# Substitutions in a nanobody against a Variovorax polyhydroxyalkanoic acid system protein

The target was a polyhydroxyalkanoic acid system protein from an unclassified Variovorax, or possibly one domain of it.

Target sequence: MPAREIKEIDASKSKVAACLAGKLKETSYEVTTREDSVTLRSGAITLRVFDLEESTHGTLVTVYVASAFHITQSKNMLDECQAQLEGGK

Starting nanobody (VHH): QVQLVESGGGLVQAGDSLTLSCAASGRTFSITYMGWFRQHPGKEREFVASISAGSGSTYYADSVKGRFTISRDDVKNMVYLQMNSLKPEDTAVYYCAAEVLLGPYYGEELQVYWGQGTQVTVSS

Backbone model:
């Protein structure tokens, strides 16, 4: 899968993962949270992956998706989590 | 395999409403998502709306949120796009699409099927 989006969020990996996992749970598909990724799955099939890498200014998030159905929502989720975490809420 | 047939496109004026329909046939029980994409002249296809097969959760592009509504009829294997308050910038070819889980019986685990498209033209 080619990367569909890359974004740096000024927050720790754990805070970024929690935000993304929370939004993915609204989809009703299975969410798996690991130290370096958050994954949306339907059974054994991976639909979306958010890879998390520590960076100088926070967390670098790289998005992979199984199809065009997931691109817009995944990009919007990153923007929403960025706003939440960087806004000091 | 899934086959998708769109209908309901046409020429309308700004402010009008239009309903697009998509009939699905074949292995429809394996669908994970159905939805609508559109293609403006000279542009790539863009996402419009989706509905999940599991929960019926819907998602919309920001440009159509509040004006368009996606729905489904599982008995008829139909997906609809209700388009209200149409604008000239909504002019595009609209494509029905289905994301299908092929499972362990096939070498490919997931595939997207596309309809042939239906033209929507909104004049000012």

The site on the target combined helical residues (Glu26, Thr27, Ala68, Phe69, His70, Thr72, Gln73, Asn76), strand residues (Leu40, Ser42, Ile45, Leu47, Arg48) and loop residues (Ser28, Tyr29, Ala66, Ser67). Numbering ran sequentially along each chain, without an antibody scheme. Every structure and binding effect described here was computed, and none was measured.

Each mutant was built on the working design, the best nanobody up to that point, and compared with it. All substitutions were in the binder.

## 1. Position 99

Changing glutamate 99 to aspartate in CDR3 gave a large predicted loss. Glu99 had hydrogen-bonded to target Ser67 and His70 and rested against Phe69, while the mutant could not be placed reliably. Aspartate keeps the charge but is one methylene shorter, so reach probably mattered.

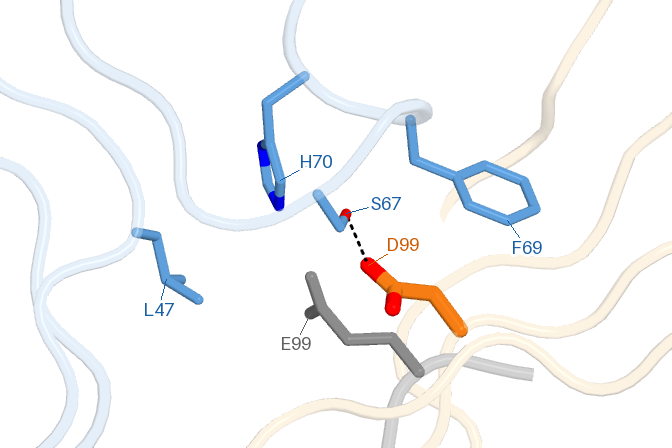
Glutamate 99 to aspartate, with the old side chain gray, the new one orange, and target Leu47, Ser67, Phe69 and His70 blue. Each close-up shows one of several predicted models, with close polar atoms joined by dashes; only those that persist from model to model count as bonds in the text.

## 2. Position 59

Tyrosine 59 to phenylalanine in CDR2 was predicted to be tolerated, with no real change. Tyr59 had lain against target Thr72 and Gln73 and hydrogen-bonded to Asn76. Phenylalanine lacked the hydroxyl for that bond but touched all three residues, suggesting that the ring was sufficient here. The working design kept tyrosine.

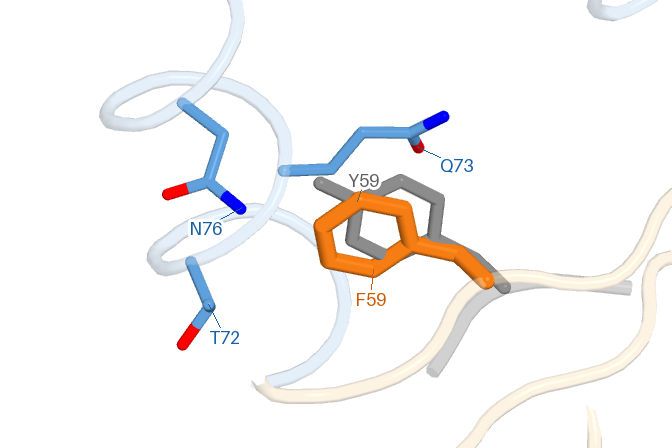
Tyrosine 59 to phenylalanine beside target Thr72, Gln73 and Asn76.

## 3. Positions 53 and 106

The mutant combining alanine 53 to serine with tyrosine 106 to phenylalanine came out behind in the prediction. Ala53 in CDR2 had only grazed target Tyr29, and Tyr106 in CDR3 had no lasting contact. The mutant's placement was uncertain, and these sparse contacts did not explain the loss.

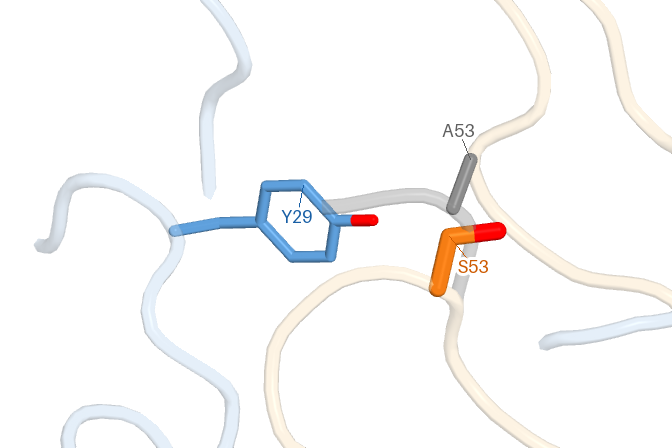
Alanine 53 to serine near target Tyr29.

## 4. Positions 53, 54, 55 and 97

With alanine 53 to valine, glycine 54 to valine, serine 55 to lysine and alanine 97 to methionine, computed binding went down sharply. Binder residues 53 and 54 had brushed target Tyr29, Ser55 had hydrogen-bonded to target Ser28, and Ala97 in CDR3 had sat against target Phe69. No dependable complex emerged. All four side chains grew, so crowding was plausible, though none could be singled out.

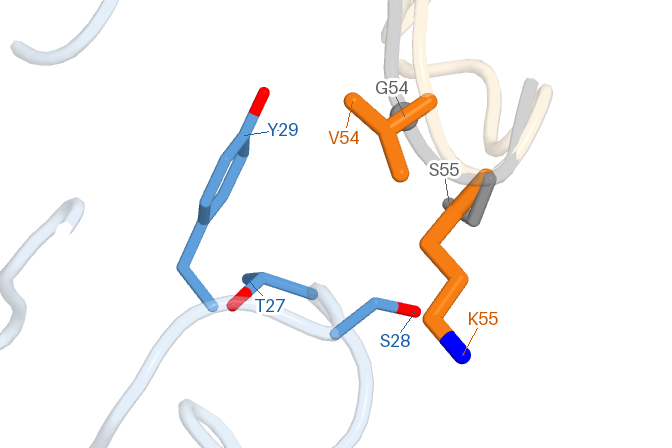
Serine 55 to lysine and glycine 54 to valine, overlaid on the earlier pose with target Thr27, Ser28 and Tyr29.

## 5. Position 110

Leucine 110 to isoleucine in CDR3 came out ahead in the prediction and entered the working design. Leucine had touched target Ile45 and Ala66, whereas isoleucine met only Ile45 in this model. The gain therefore did not come from a new partner. Branching closer to the backbone may have suited this hydrophobic patch or steadied the loop.

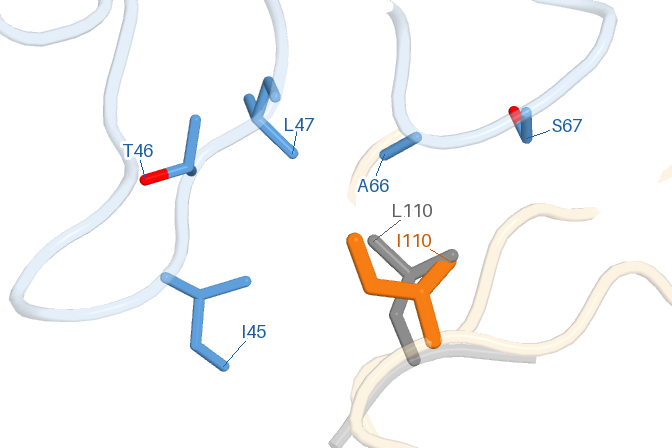
Leucine 110 to isoleucine among target Ile45, Thr46, Leu47, Ala66 and Ser67.

## 6. Positions 32, 54, 55 and 108

Threonine 32 to leucine, glycine 54 to phenylalanine, serine 55 to glycine and glutamate 108 to proline were together predicted to be advantageous, and all were carried forward.

In CDR1, Leu32 preserved the backbone hydrogen bond to target Tyr29. Where Gly54 had hardly reached Tyr29, Phe54 lay against target Ser28 and Tyr29 and made backbone hydrogen bonds to both. Gly55 gave up serine's bond to Ser28. In CDR3, Pro108 met target Ile45, where glutamate had found no steady partner. The added packing may have outweighed the lost bond, but the credit belonged to the set.

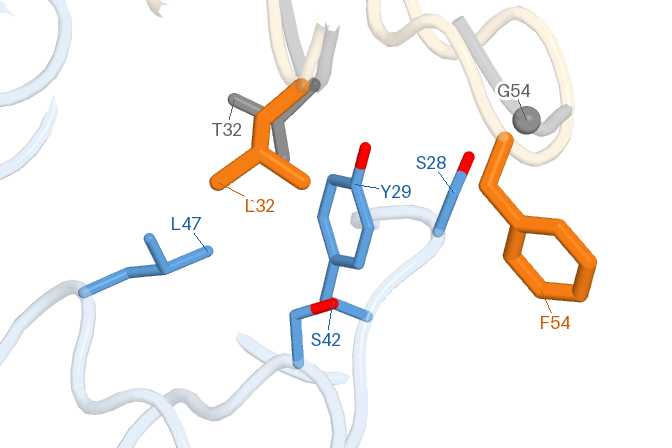
Threonine 32 to leucine and glycine 54 to phenylalanine with target Ser28, Tyr29, Ser42 and Leu47.

## 7. Positions 55 and 59

Pairing glycine 55 to leucine with tyrosine 59 to phenylalanine produced a large predicted loss. Leu55 pressed on target Ser28, which glycine had only skimmed, and Phe59 again exchanged the hydrogen bond to target Asn76 for packing. Because Phe59 alone had been tolerated in an earlier background, suspicion fell on leucine, whose bulk may have strained the CDR2 turn.

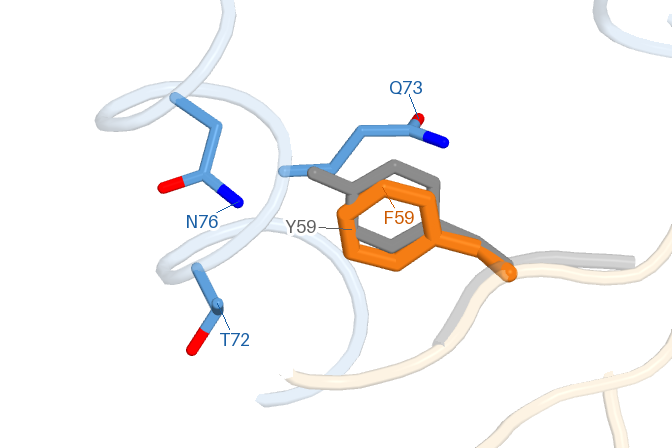
Tyrosine 59 to phenylalanine facing target Thr72, Gln73 and Asn76.

## 8. Position 34

Methionine 34 to phenylalanine in CDR1 was predicted to be severely damaging. Met34 had made only marginal contact with target Phe69, and the mutant had no trustworthy binding arrangement. This position usually points into a nanobody's core, so in this background a rigid ring may have displaced neighboring interface residues.

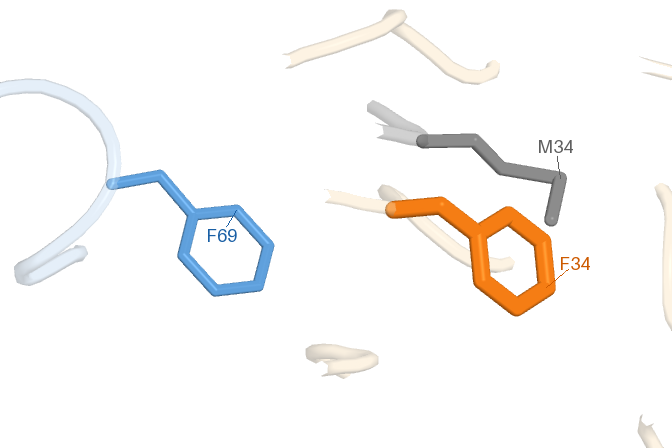
Methionine 34 to phenylalanine near target Phe69.

## 9. Positions 32, 57, 59 and 101

The mutant carrying leucine 32 to isoleucine, serine 57 to glycine, tyrosine 59 to serine and leucine 101 to glycine came out far behind in the prediction. Leu32 had bonded through its backbone to target Tyr29, and Ser57 to the backbone of target Glu26 while touching Thr27. Tyr59 had engaged target Gln73 and Asn76, and Leu101 had covered target Ile45. Trimming three contacting side chains at once probably removed too much interface, and no convincing pose remained.

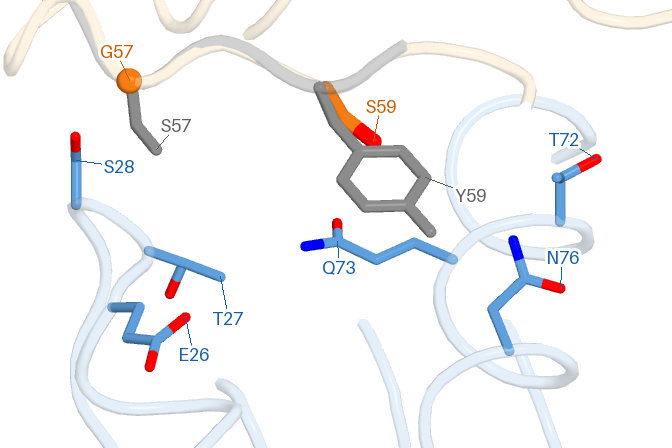
Tyrosine 59 to serine and serine 57 to glycine, overlaid on the earlier pose with target Glu26, Thr27, Gln73 and Asn76.

## 10. Positions 32 and 110

Reverting leucine 32 to threonine and isoleucine 110 to leucine sent computed binding far down. In the working design, Leu32 made its backbone bond to target Tyr29, and Ile110 by now touched both target Ile45 and Ala66. The mutant could not be positioned with confidence. The direction agreed with mutant 5, but the contacts did not explain the size, since both restored residues had engaged the target at the start.

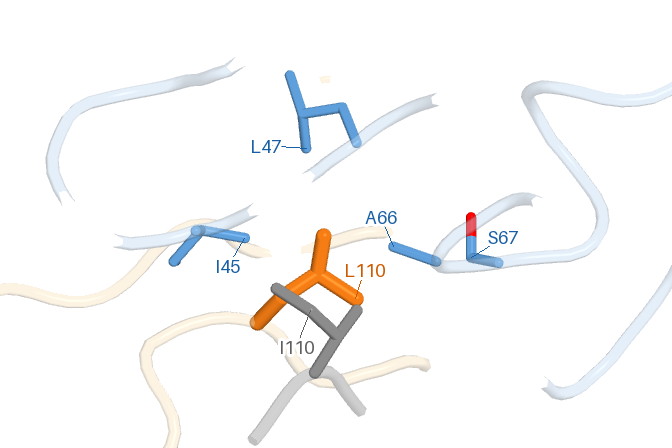
Isoleucine 110 to leucine beside target Ile45, Leu47, Ala66 and Ser67.

## 11. Positions 33 and 97

Tyrosine 33 to serine with alanine 97 to threonine brought a heavy predicted loss. Tyr33 in CDR1 had spanned target Tyr29, Phe69 and His70, while Ala97 also adjoined Phe69. The new complex was poorly defined. Serine probably could not replace a ring among those aromatic residues, and threonine may have crowded Phe69, but the effects were not separable.

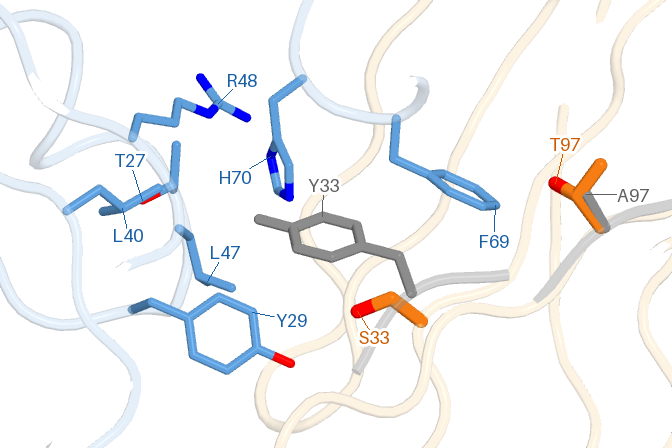
Tyrosine 33 to serine and alanine 97 to threonine, superimposed on the earlier pose with target residues including Tyr29, Phe69 and His70.

## 12. Positions 53 and 103

With alanine 53 to valine and glycine 103 to arginine, computed binding went up, and both joined the working design. Val53 touched target Tyr29 as lightly as alanine had, and position 103 in CDR3 had no persistent contact before or after. The contacts left this gain unexplained, although an indirect effect on loop shape was possible.

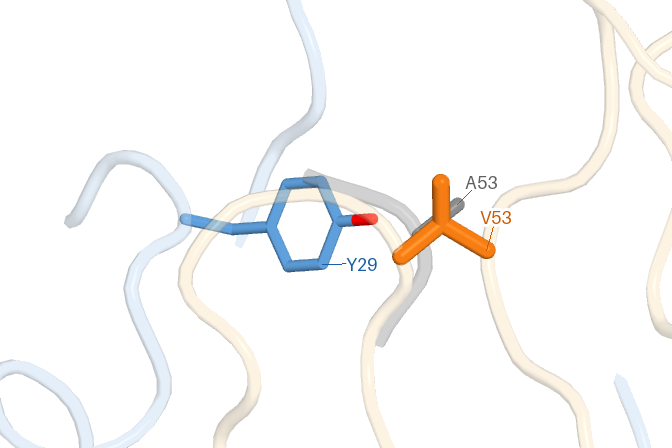
Alanine 53 to valine next to target Tyr29.

## 13. Positions 32, 34, 54 and 106

Leucine 32 to isoleucine, methionine 34 to phenylalanine, phenylalanine 54 to isoleucine and tyrosine 106 to serine together came out about level in the prediction and were not kept.

Ile32 retained the backbone bond to target Tyr29 and added packing against Tyr29 and Leu47. Ile54 leaned on Tyr29 as phenylalanine had and added a backbone bond to it, while binder Ser57 gained a hydrogen bond to target Ser28. Phe34 only grazed target Phe69, and position 106 stayed clear of the target. Since Phe34 alone had been very costly, the other substitutions or the newer background may have compensated for it.

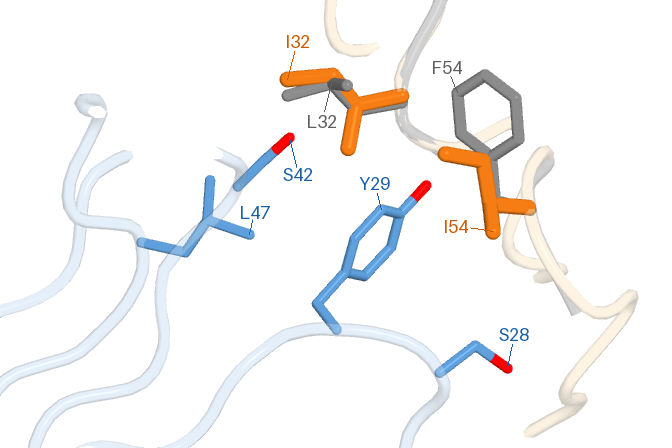
Leucine 32 to isoleucine and phenylalanine 54 to isoleucine with target Ser28, Tyr29, Ser42 and Leu47.

## 14. Positions 35 and 108

Glycine 35 to serine plus proline 108 to serine was predicted to be strongly damaging. Gly35 in CDR1 had been just within reach of target Phe69, and Pro108 had rested on target Ile45. The mutant found no reliable pose. There may have been little room for a side chain at 35, or CDR3 may have missed proline's rigidity and nonpolar surface.

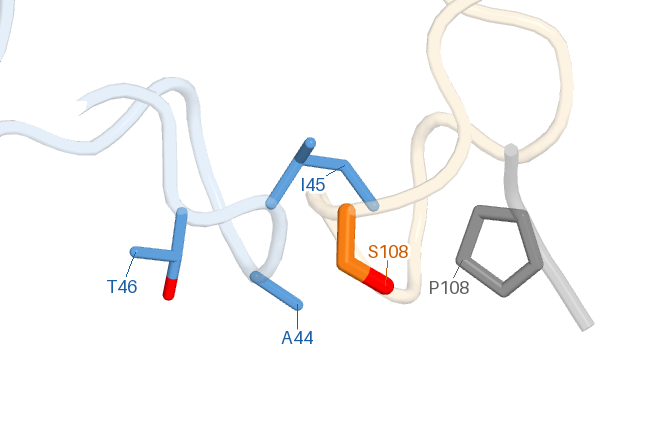
Proline 108 to serine, overlaid on the earlier pose with target Ala44, Ile45 and Thr46.

## 15. Positions 34, 57, 97 and 112

Combining methionine 34 to leucine, serine 57 to threonine, alanine 97 to tryptophan and valine 112 to asparagine drove computed binding steeply down. Ala97, Val112 and, more distantly, Met34 had bordered target Phe69, while Ser57 had engaged target Glu26 and Thr27. The new contacts could not be established. A bulky tryptophan and a polar asparagine plausibly spoiled the nonpolar recess around Phe69, though neither was tested alone.

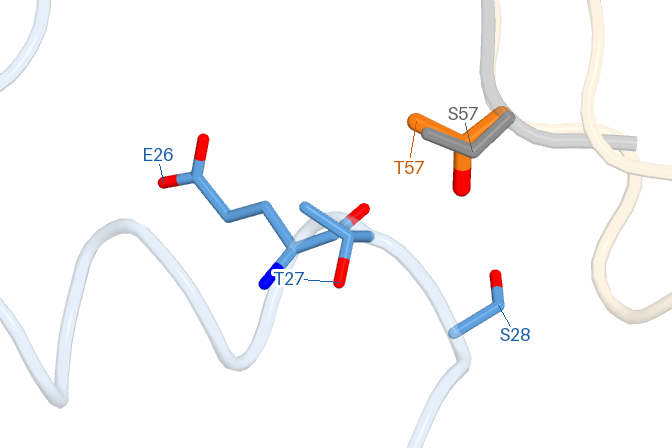
Serine 57 to threonine, superimposed on the earlier pose with target Glu26, Thr27 and Ser28.

## 16. Positions 32, 33, 59 and 101

Leucine 32 to valine, tyrosine 33 to aspartate, tyrosine 59 to aspartate and leucine 101 to proline left the mutant far behind in the prediction. Leu32 and Tyr33 had met target Tyr29, with Tyr33 also reaching Phe69 and His70. Tyr59 had lain along target Thr72, Gln73 and Asn76, and Leu101 against target Ile45. No credible complex was obtained. Small charged groups were probably poor replacements for packed rings, and proline may have distorted CDR3.

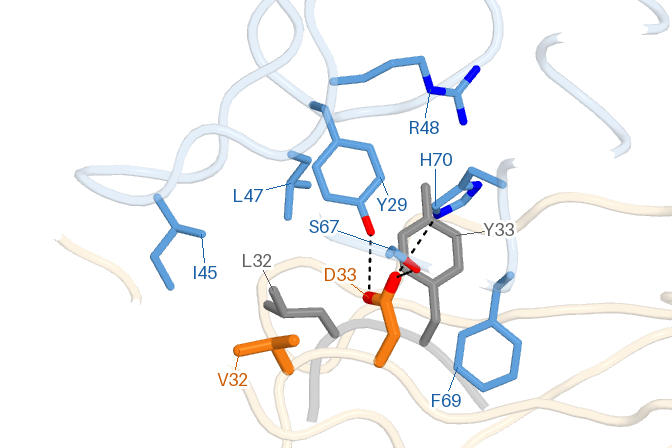
Tyrosine 33 to aspartate and leucine 32 to valine among target residues including Tyr29, Leu47, Phe69 and His70.

## 17. Position 101

Leucine 101 to isoleucine in CDR3 left computed binding essentially unchanged. Both isomers sat against target Ile45, suggesting that either branched hydrophobic shape would serve. Binder Leu32 also picked up packing against target Tyr29, without evident benefit. Leu101 stayed in the working design.

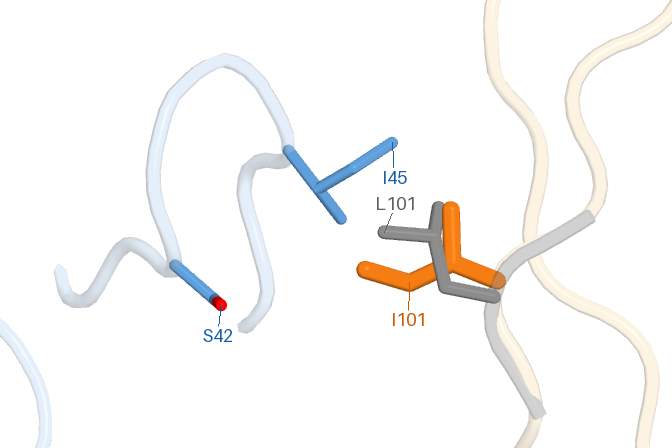
Leucine 101 to isoleucine beside target Ser42 and Ile45.

## 18. Positions 33, 52, 57 and 98

Tyrosine 33 to phenylalanine, serine 52 to tyrosine, serine 57 to phenylalanine and alanine 98 to proline gave a large predicted loss. Tyr33 had contacted target Tyr29, Phe69 and His70, and Ser52 had touched Tyr29. Ser57 had bonded to the backbone of target Glu26, and Ala98 had skimmed target Phe69. The mutant's placement was unresolved. Rings in place of small CDR2 serines may have clashed, and proline may have disturbed the base of CDR3.

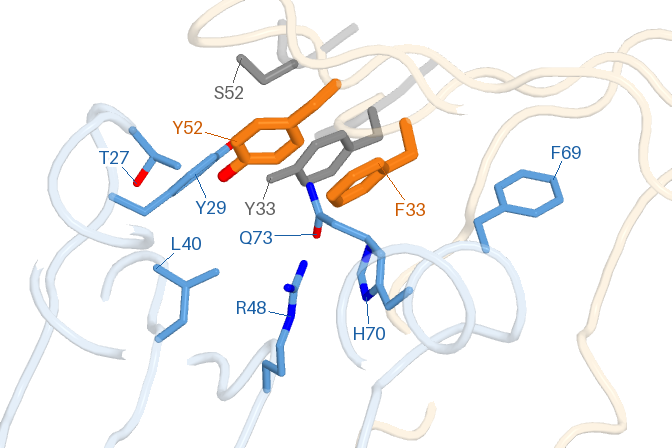
Tyrosine 33 to phenylalanine and serine 52 to tyrosine with target residues including Thr27, Tyr29, Phe69 and His70.

## The final design

Mutant 12 was the best overall and came out far ahead of the start in the prediction, with a confidently modelled interface. It differed by Ile110 from mutant 5, Leu32, Phe54, Gly55 and Pro108 from mutant 6, and its own Val53 and Arg103.

Final sequence: QVQLVESGGGLVQAGDSLTLSCAASGRTFSILYMGWFRQHPGKEREFVASISVFGGSTYYADSVKGRFTISRDDVKNMVYLQMNSLKPEDTAVYYCAAEVLLRPYYGPEIQVYWGQGTQVTVSS

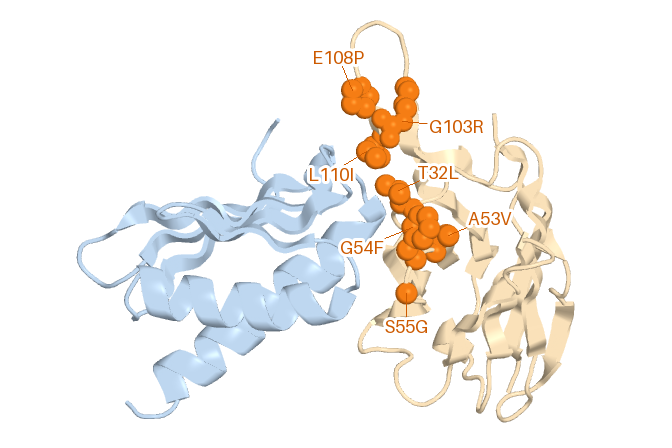
The whole final complex, with the target pale blue, the binder pale orange and side chains differing from the start as orange spheres.

## What the target wanted from a binder

The predictions favored a close fit around target Phe69, formed by the binder's aromatic Tyr33 and Phe37, small Ser50 and Ala97, and nonpolar Val112. Beside it, they favored the full length of binder Glu99 for hydrogen bonds to target Ser67 and His70. Target Ile45 was best met by nonpolar CDR3 residues: leucine or isoleucine at 101, isoleucine over leucine at 110, and proline at 108, although that proline was never tested alone.

Along target Glu26 to Tyr29, the favored designs offered a backbone hydrogen bond from position 32, a hydrophobic side chain at 54, glycine at 55 and serines at 52 and 57. On the target helix, binder framework Phe47 met Thr72, and a ring at 59 spanned Thr72 to Asn76, its hydroxyl dispensable when removed alone.

The predictions disfavored shortening Glu99 and introducing Phe34 by itself. With less certainty, because the evidence came from combined substitutions, they also argued against enlarging binder positions 35, 52, 55, 57 or 97, replacing the rings at 33 and 59 with small polar or charged groups, and stripping nonpolar surface from the residues facing target Ile45 and Phe69.